# A nanobody on the exposed sheet of a BrnT family toxin

The surface that this nanobody covers is a largely nonpolar patch on a BrnT family toxin from Alphaproteobacteria. Several β-strands form its floor, a short helix borders it, and the toxin's C-terminal tail lies nearby.

Target sequence: MFEWDEKKNRSCKEERGFDFSIVHDFDFATAVIFADDRKDYGEIRYKAYNMIAGVLYNVVFTLRGQNLRIISIRRVHEKEGKRYGF

Starting nanobody, a VHH of 124 residues: QVQLQESGGGLVQAGGSLRLSCAASEHTDSIMLVGWFRQAPGKEREFVAAINVLFGKTYYADSVKGRFTISRDNAKRTQYLQMSSLKPEDTAVYYCAAALPSRYPRSAEEYDYWGQGTQVTVSS

The two are predicted to dock like this:
């Protein structure tokens, strides 16, 4: 189950042309996932990279019980993708 | 520093089963992949199985698919390899391994931490 802040969701749609609901097409099981290096004891942020329909995305999220809380989603440029094997 | 320790190896007859365990001395949020490799005398180390730490996606070598099952208990920082229908060709030293994020879970070069190995010998 996904959750997010609606203000950030609307900003994503306005600035990038998609909203956070695109995450329903994102395959977390095969994603390359990093723990964010920031210090936030009790809630770890993760950065996940994977393709949706041939386009590479970066999804930042946290774990909230059985939910993934989506923090941000952006398209990833070719140079960054190649560093992670895309 | 993460240290990995295997256990559960030994001698078993063909058709038998063994369960290998690998415990980590400490957990780090950077490790996202854990797995098992094996090496028979005179051969290169080969991939056996891996599991994603966060979401549990599993990967298997074709030679063991359907016979071996990898699992992980994140609370205990332990991964397991349940081996069934063992064959003499499964005889090898089995190594557990752990990796930072990688798109290539089958490549030994992507694994940053390795155990010392445990011998599995399957007799005819």
């Amino acid at each position: 189950m996904f959750e997010w802040d609606e203000k950030k969701n609307r900003s994503c749609k306005e600035e990038r042309g998609f909203d956070f609901s695109i995450v329903h097409d994102f395959d977390f099981a095969t994603a390359v996932i990093f723990a964010d290096d920031r210090k936030d004891y009790g809630e770890i942020r993760y950065k996940a990279y994977n393709m949706i329909a041939g386009v590479l995305y970066n999804v930042v999220f946290t774990l909230r019980g059985q939910n993934l809380r989506i923090i941000s989603i952006r398209r990833v440029h070719e140079k960054e993708g190649k560093r992670y094997g895309f | 520093q993460v240290q990995l320790q295997e256990s559960g190896g030994g001698l078993v007859q063909a058709g038998g089963s063994l369960r290998l365990s690998c415990a980590a001395s400490e957990h780090t949020d950077s490790i996202m992949l854990v797995g098992w490799f094996r090496q028979a005398p005179g051969k290169e180390r080969e991939f056996v199985a891996a599991i994603n730490v966060l979401f549990g996606k599993t990967y298997y070598a074709d030679s063991v698919k359907g016979r071996f099952t990898i699992s992980r208990d994140n609370a205990k920082r332990t991964q397991y390899l349940q081996m069934s229908s063992l064959k003499p060709e499964d005889t090898a030293v089995y190594y557990c391994a752990a990796a930072l994020p990688s798109r290539y879970p089958r490549s030994a070069e992507e694994y940053d931490y390795w155990g010392q190995g445990t011998q599995v010998t399957v007799s005819s």

Residues are numbered sequentially along each chain, not by an antibody convention. All structures and binding changes described here come from a model's assessment of each variant's interface, and none has been measured. Each candidate is made from the best design so far, the incumbent, and compared with it. Every change is in the nanobody.

## Y59P

Y59, in CDR2, lies at the rim of the interface and only grazes the target's A29. The first candidate replaces it with proline.

The predicted effect is negative, and the model cannot place the nanobody with confidence. So slight a contact hardly explains this. Proline lacks an amide hydrogen and restricts the backbone, so the cost may arise within the nanobody itself.

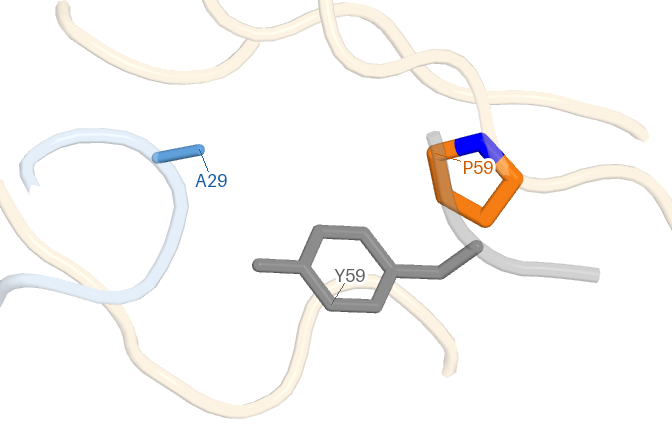
Y59P is shown beside target A29, with the old side chain in gray, the new one in orange and the target's residues in blue. Throughout, dashed lines are the polar contacts of just the one model drawn; a bond that most other predictions lack is treated as absent in the text.

## F55L and P101N

F55, in CDR2, nestles among the target's F28, I33, F61 and L68, while P101, in CDR3, rests on target I33 and F34. They become leucine and asparagine, respectively.

The pair is predicted to impair binding, and no reliable arrangement of the complex emerges. Leucine offers less surface than the ring, and asparagine brings a polar amide to a nonpolar contact. Either could be responsible.

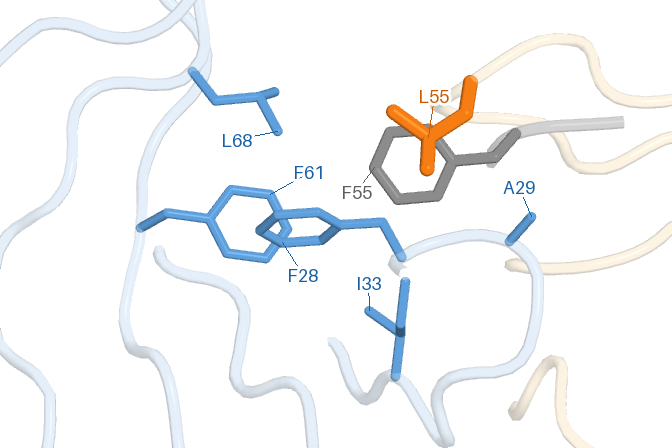
F55L is drawn with target F28, A29, I33, F61 and L68.

## Y59L

This candidate swaps Y59, with its glancing contact on target A29, for leucine.

The calculation disfavors it and leaves the docking uncertain. Leucine has none of proline's backbone restrictions, so those cannot account for both results. Both replacements remove the phenol ring, which may support CDR2 in a way that the target contacts do not reveal.

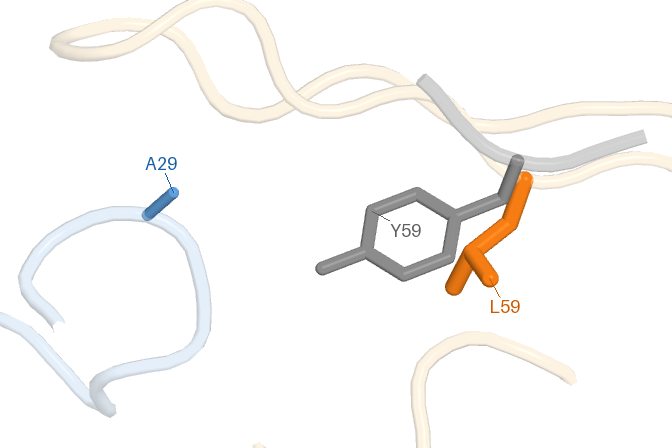
Y59L appears next to target A29.

## L54F and F55L

Nanobody L54 leans on the target's I33, Y46 and F61, beside F55 in its hollow of F28, I33, F61 and L68. The two neighbors exchange side chains.

The exchange is expected to reduce affinity, and it yields no dependable binding geometry. Since the loop's composition is unaltered, the position of each shape appears to matter beyond overall hydrophobicity.

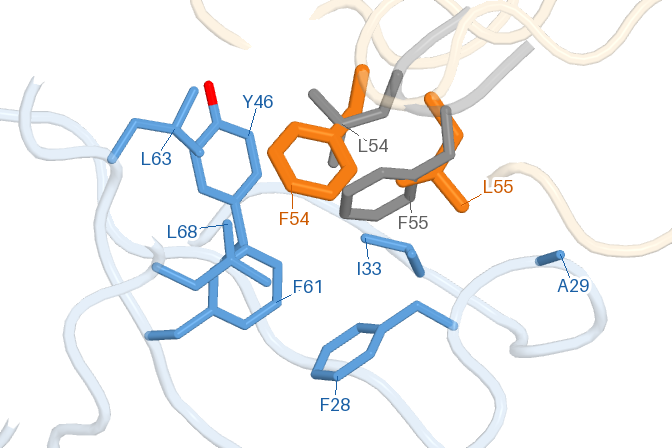
L54F and F55L are shown among target F28, A29, I33, Y46, F61, L63 and L68.

## L54F

Here L54 alone becomes phenylalanine, at its contact with target I33, Y46 and F61.

This change is predicted to be damaging, with the nanobody's placement left in doubt. Aromatic neighbors might seem to invite another ring, but phenylalanine is longer and more rigid than leucine and may not fit the available space.

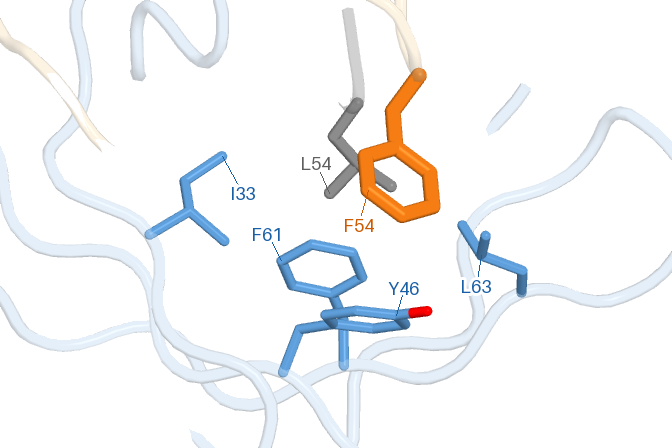
L54F is seen against target I33, Y46, F61 and L63.

## F55M

Methionine replaces F55, the ring seated among target F28, I33, F61 and L68.

The predicted effect is negative, and the model settles on no trustworthy complex. Methionine is nonpolar and nearly as large, but flexible. The hollow probably prefers a flat, rigid group that can meet its aromatic walls.

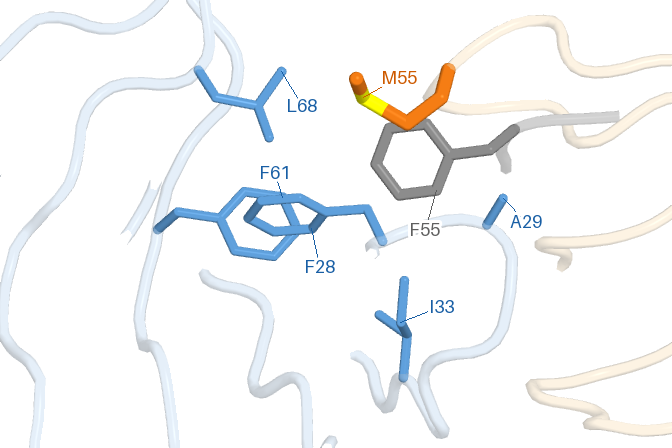
F55M is drawn with target F28, A29, I33, F61 and L68.

## F55I and R103A

Isoleucine takes the place of F55 in the same hollow, and alanine replaces R103 in CDR3. That arginine lies against the target's V32, G85 and F86 and forms a hydrogen bond to the G85 backbone.

Together they are predicted to impair binding, and the resulting orientation is unreliable. The candidate gives up both an aromatic contact and a side chain able to reach the target's tail, so the cost cannot be assigned to either one.

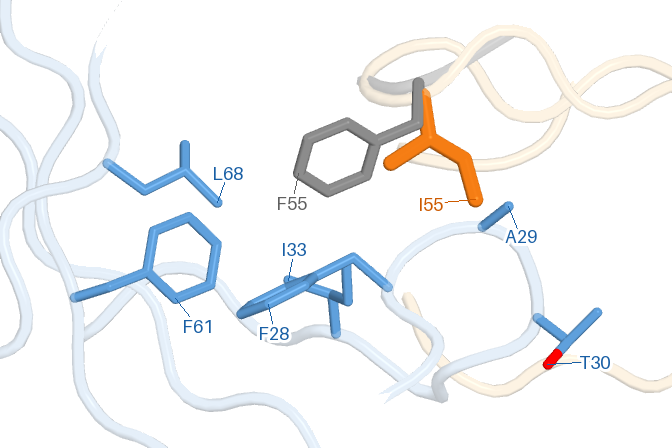
F55I is laid onto the incumbent's pose, near target F28, A29, T30, I33, F61 and L68.

## L54F and F55R

L54, which meets target I33, Y46 and F61, becomes phenylalanine. F55, which meets target F28, I33, F61 and L68, becomes arginine.

The combination is disfavored by the calculation, which finds no convincing way to dock it. Burying a charge among nonpolar residues is generally costly. However, L54F is already unfavorable alone, so the arginine's share is unknown.

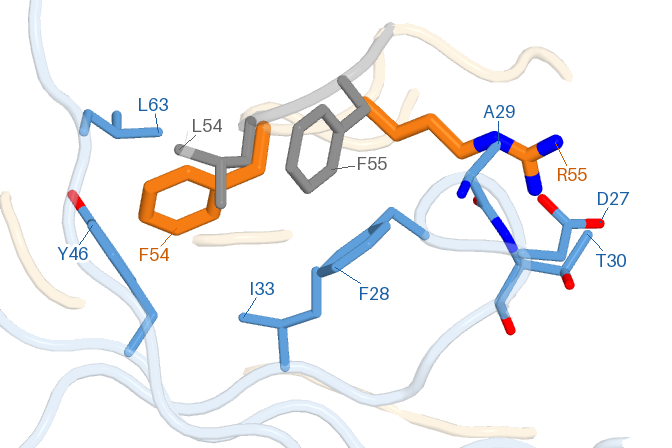
F55R and L54F are superimposed on the incumbent's pose, with target D27, F28, A29, T30, I33, Y46 and L63.

## F55V

This candidate puts valine in place of F55, the partner of target F28, I33, F61 and L68.

Valine is expected to reduce affinity, and the modelled complex is uncertain. Its short, branched side chain would probably leave much of the hollow empty. As with methionine, nonpolar character alone seems insufficient.

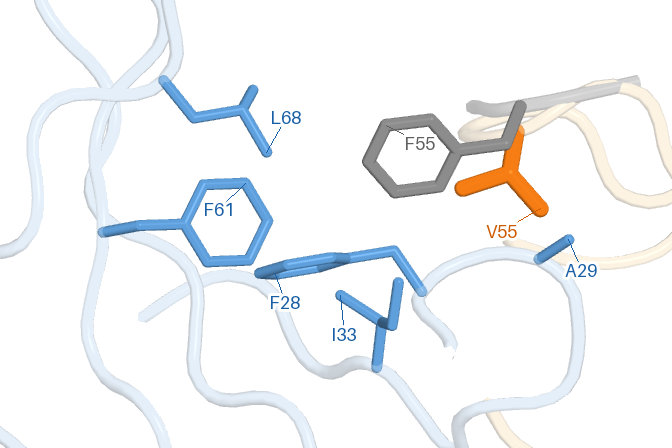
F55V is overlaid on the incumbent's pose beside target F28, A29, I33, F61 and L68.

## M32F

The nanobody's M32, in CDR1, lies across the target's I33, A35 and Y46. It becomes phenylalanine.

The change is predicted to be damaging, and no well-defined binding mode results. Methionine's slender chain can bend to follow the surface of a sheet, which a broad ring may be unable to do here.

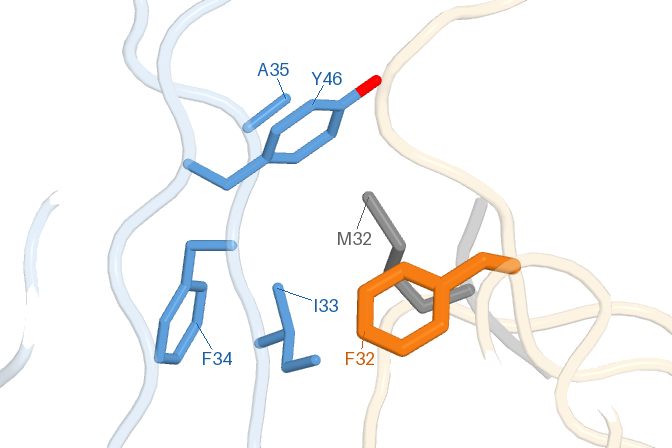
M32F is placed on the incumbent's pose with target I33, F34, A35 and Y46.

## L100M and S102T

Two CDR3 residues change together, to methionine and threonine. L100 has no persistent contact with the target, and S102 only brushes target V32.

The predicted effect is positive, and this candidate becomes the incumbent. M100 still makes no lasting contact and T102 still just skims V32, so the contacts do not explain the gain. Threonine's branching or methionine's packing within the nanobody could help shape the loop, but neither is tested alone.

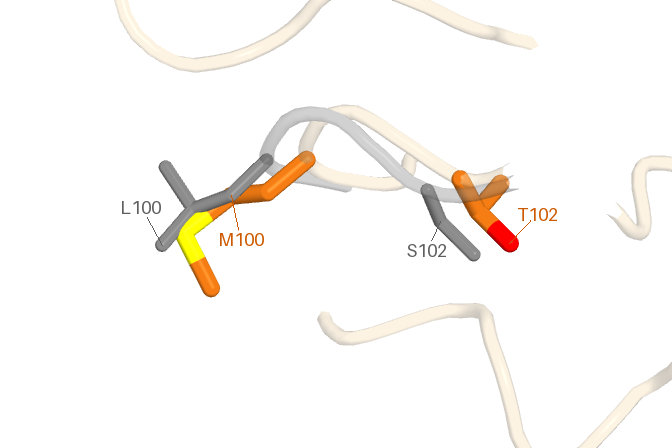
S102T and L100M are shown with no target residue close enough to be drawn.

## R103Y

With M100 and T102 in place, tyrosine replaces R103. The arginine contacts target V32, G85 and F86 and donates a hydrogen bond to the G85 backbone.

This is predicted to impair binding severely, and the model loses confidence in the docking. Arginine combines a flexible stem with a tip well suited to backbone carbonyls. Tyrosine, like the earlier alanine, probably cannot reproduce that reach and bonding.

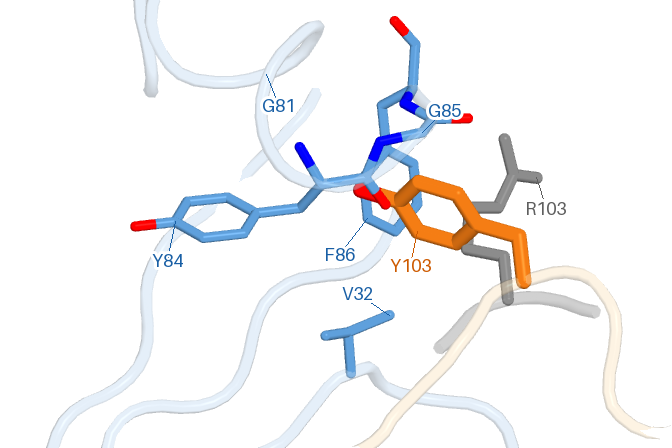
R103Y is laid onto the incumbent's pose, near target V32, G81, Y84, G85 and F86.

## F55R and P101E

Arginine replaces F55 among target F28, I33, F61 and L68, and glutamate replaces P101 on target I33 and F34.

The calculation strongly disfavors the pair and offers no credible placement. Each change brings a charge to a nonpolar contact, where shedding water would likely go uncompensated. Their separate effects remain unresolved.

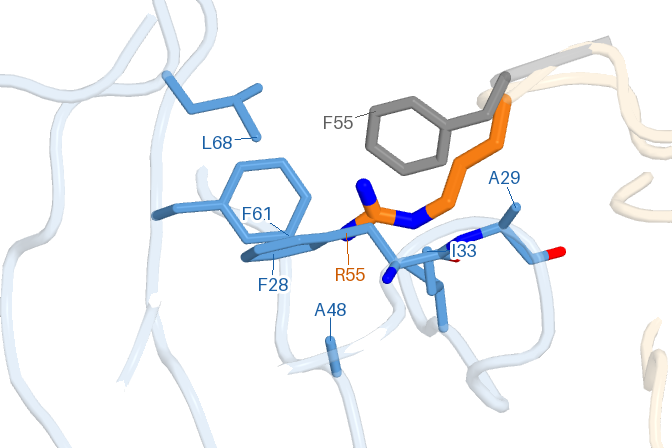
F55R is superimposed on the incumbent's pose with target F28, A29, I33, A48, F61 and L68.

## M32L

In the current incumbent, nanobody M32 rests on target A35 and Y46. This candidate substitutes leucine.

Affinity is expected to fall sharply, and the position of the nanobody becomes uncertain. Leucine and phenylalanine both branch at the γ-carbon, whereas methionine does not. Their shared outcome suggests that the site suits a narrow, adaptable chain.

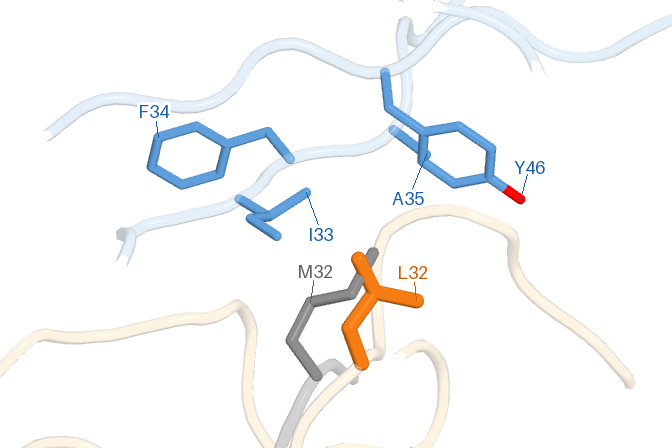
M32L is drawn against target I33, F34, A35 and Y46.

## L54F with M100 and T102 present

L54 still touches target I33, Y46 and F61, and phenylalanine is now tried there in the current incumbent.

The predicted effect is strongly negative, again without a dependable structure for the complex. The altered CDR3 does not rescue the ring, which is consistent with a local problem of fit.

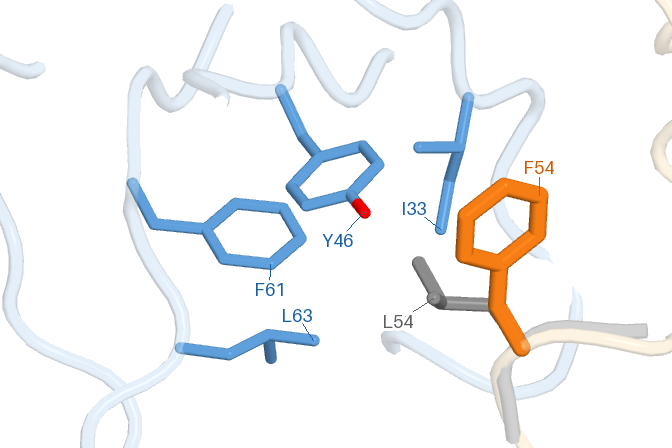
L54F is overlaid on the incumbent's pose among target I33, Y46, F61 and L63.

## N52T

N52, in CDR2, makes only a faint contact with target A29. It becomes threonine.

The change is predicted to improve binding greatly and is carried into the new incumbent. T52 touches A29 just as lightly, but Y104, over in CDR3, now lies against target G85. The effect therefore looks indirect. A β-branched residue may steady the loop that presents L54 and F55, or adjust how the nanobody sits, though the local contacts establish neither.

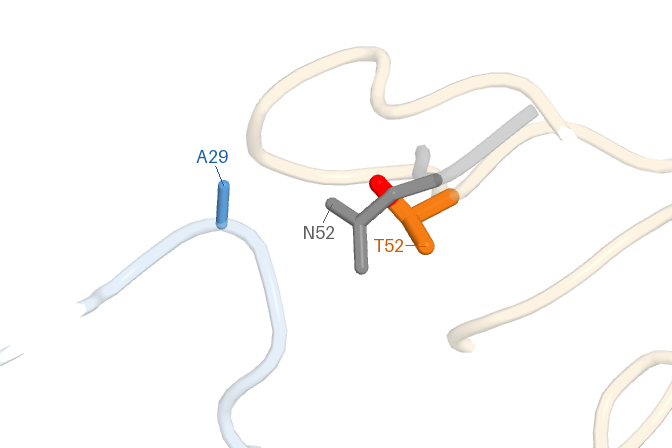
N52T is shown beside target A29.

## P101I

In the design carrying T52, M100 and T102, isoleucine replaces P101, which rests on target I33 and F34.

This is predicted to be advantageous, and the candidate becomes the incumbent. I101 keeps the contact with target F34 and exchanges I33 for V32 and Y84. Elsewhere, nanobody D29 reaches target I44, nanobody M32 meets target F34, and T102 forms a hydrogen bond to the backbone of target A31. In return, L54 leaves target I33, and R103 loses both its packing and its hydrogen bond with target G85.

Unlike the asparagine and glutamate tried here in paired changes, isoleucine extends the nonpolar surface. It also frees the backbone from proline's ring, which may let CDR3 settle along the target's strand.

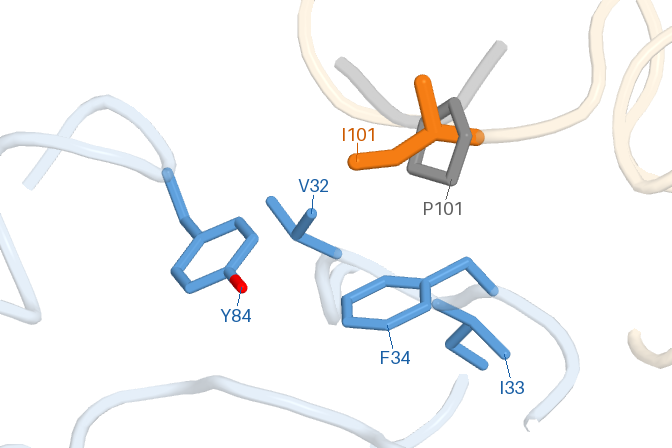
P101I is drawn with target V32, I33, F34 and Y84.

## The resulting design

The best design overall carries N52T, L100M, P101I and S102T. It is predicted to bind far better than the starting nanobody, and its interface is modelled with confidence.

Final sequence: QVQLQESGGGLVQAGGSLRLSCAASEHTDSIMLVGWFRQAPGKEREFVAAITVLFGKTYYADSVKGRFTISRDNAKRTQYLQMSSLKPEDTAVYYCAAAMITRYPRSAEEYDYWGQGTQVTVSS

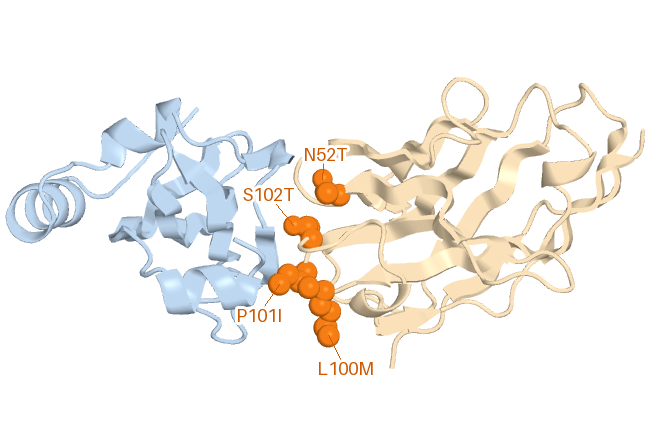
The whole final complex is shown with the target in pale blue, the nanobody in pale orange and the side chains that differ from the start as orange spheres.

## What this target wants from a binder

The predictions favor closely fitted nonpolar side chains over the sheet. In the final model, the nanobody's F55 sits among target F28, A29, I33, F61 and L68, and no candidate that removes its ring is favored. Beside it, L54 covers target Y46 and F61, where leucine is preferred to phenylalanine. The unbranched M32 lies on target I33, F34 and Y46, while nanobody D29 touches target I44.

In CDR3, the calculation favors a branched hydrophobic residue at 101, against target V32, F34 and Y84. Polar recognition is directed at the target's backbone. T102 forms hydrogen bonds to A31 and I33, including a main-chain pairing with I33. R103 lies along target V32 and Y84 and bonds to the backbone of R83, a role that suits a long, flexible hydrogen-bond donor.

Residues with little direct contact also count. The predictions favor threonine at 52, tyrosine at 59, and M100 together with T102. They argue against smaller or nonaromatic residues at 55, a ring at 54, leucine or phenylalanine at 32, and tyrosine at 103. Charged or polar groups on the nonpolar patch also look unpromising, although that evidence comes only from paired changes.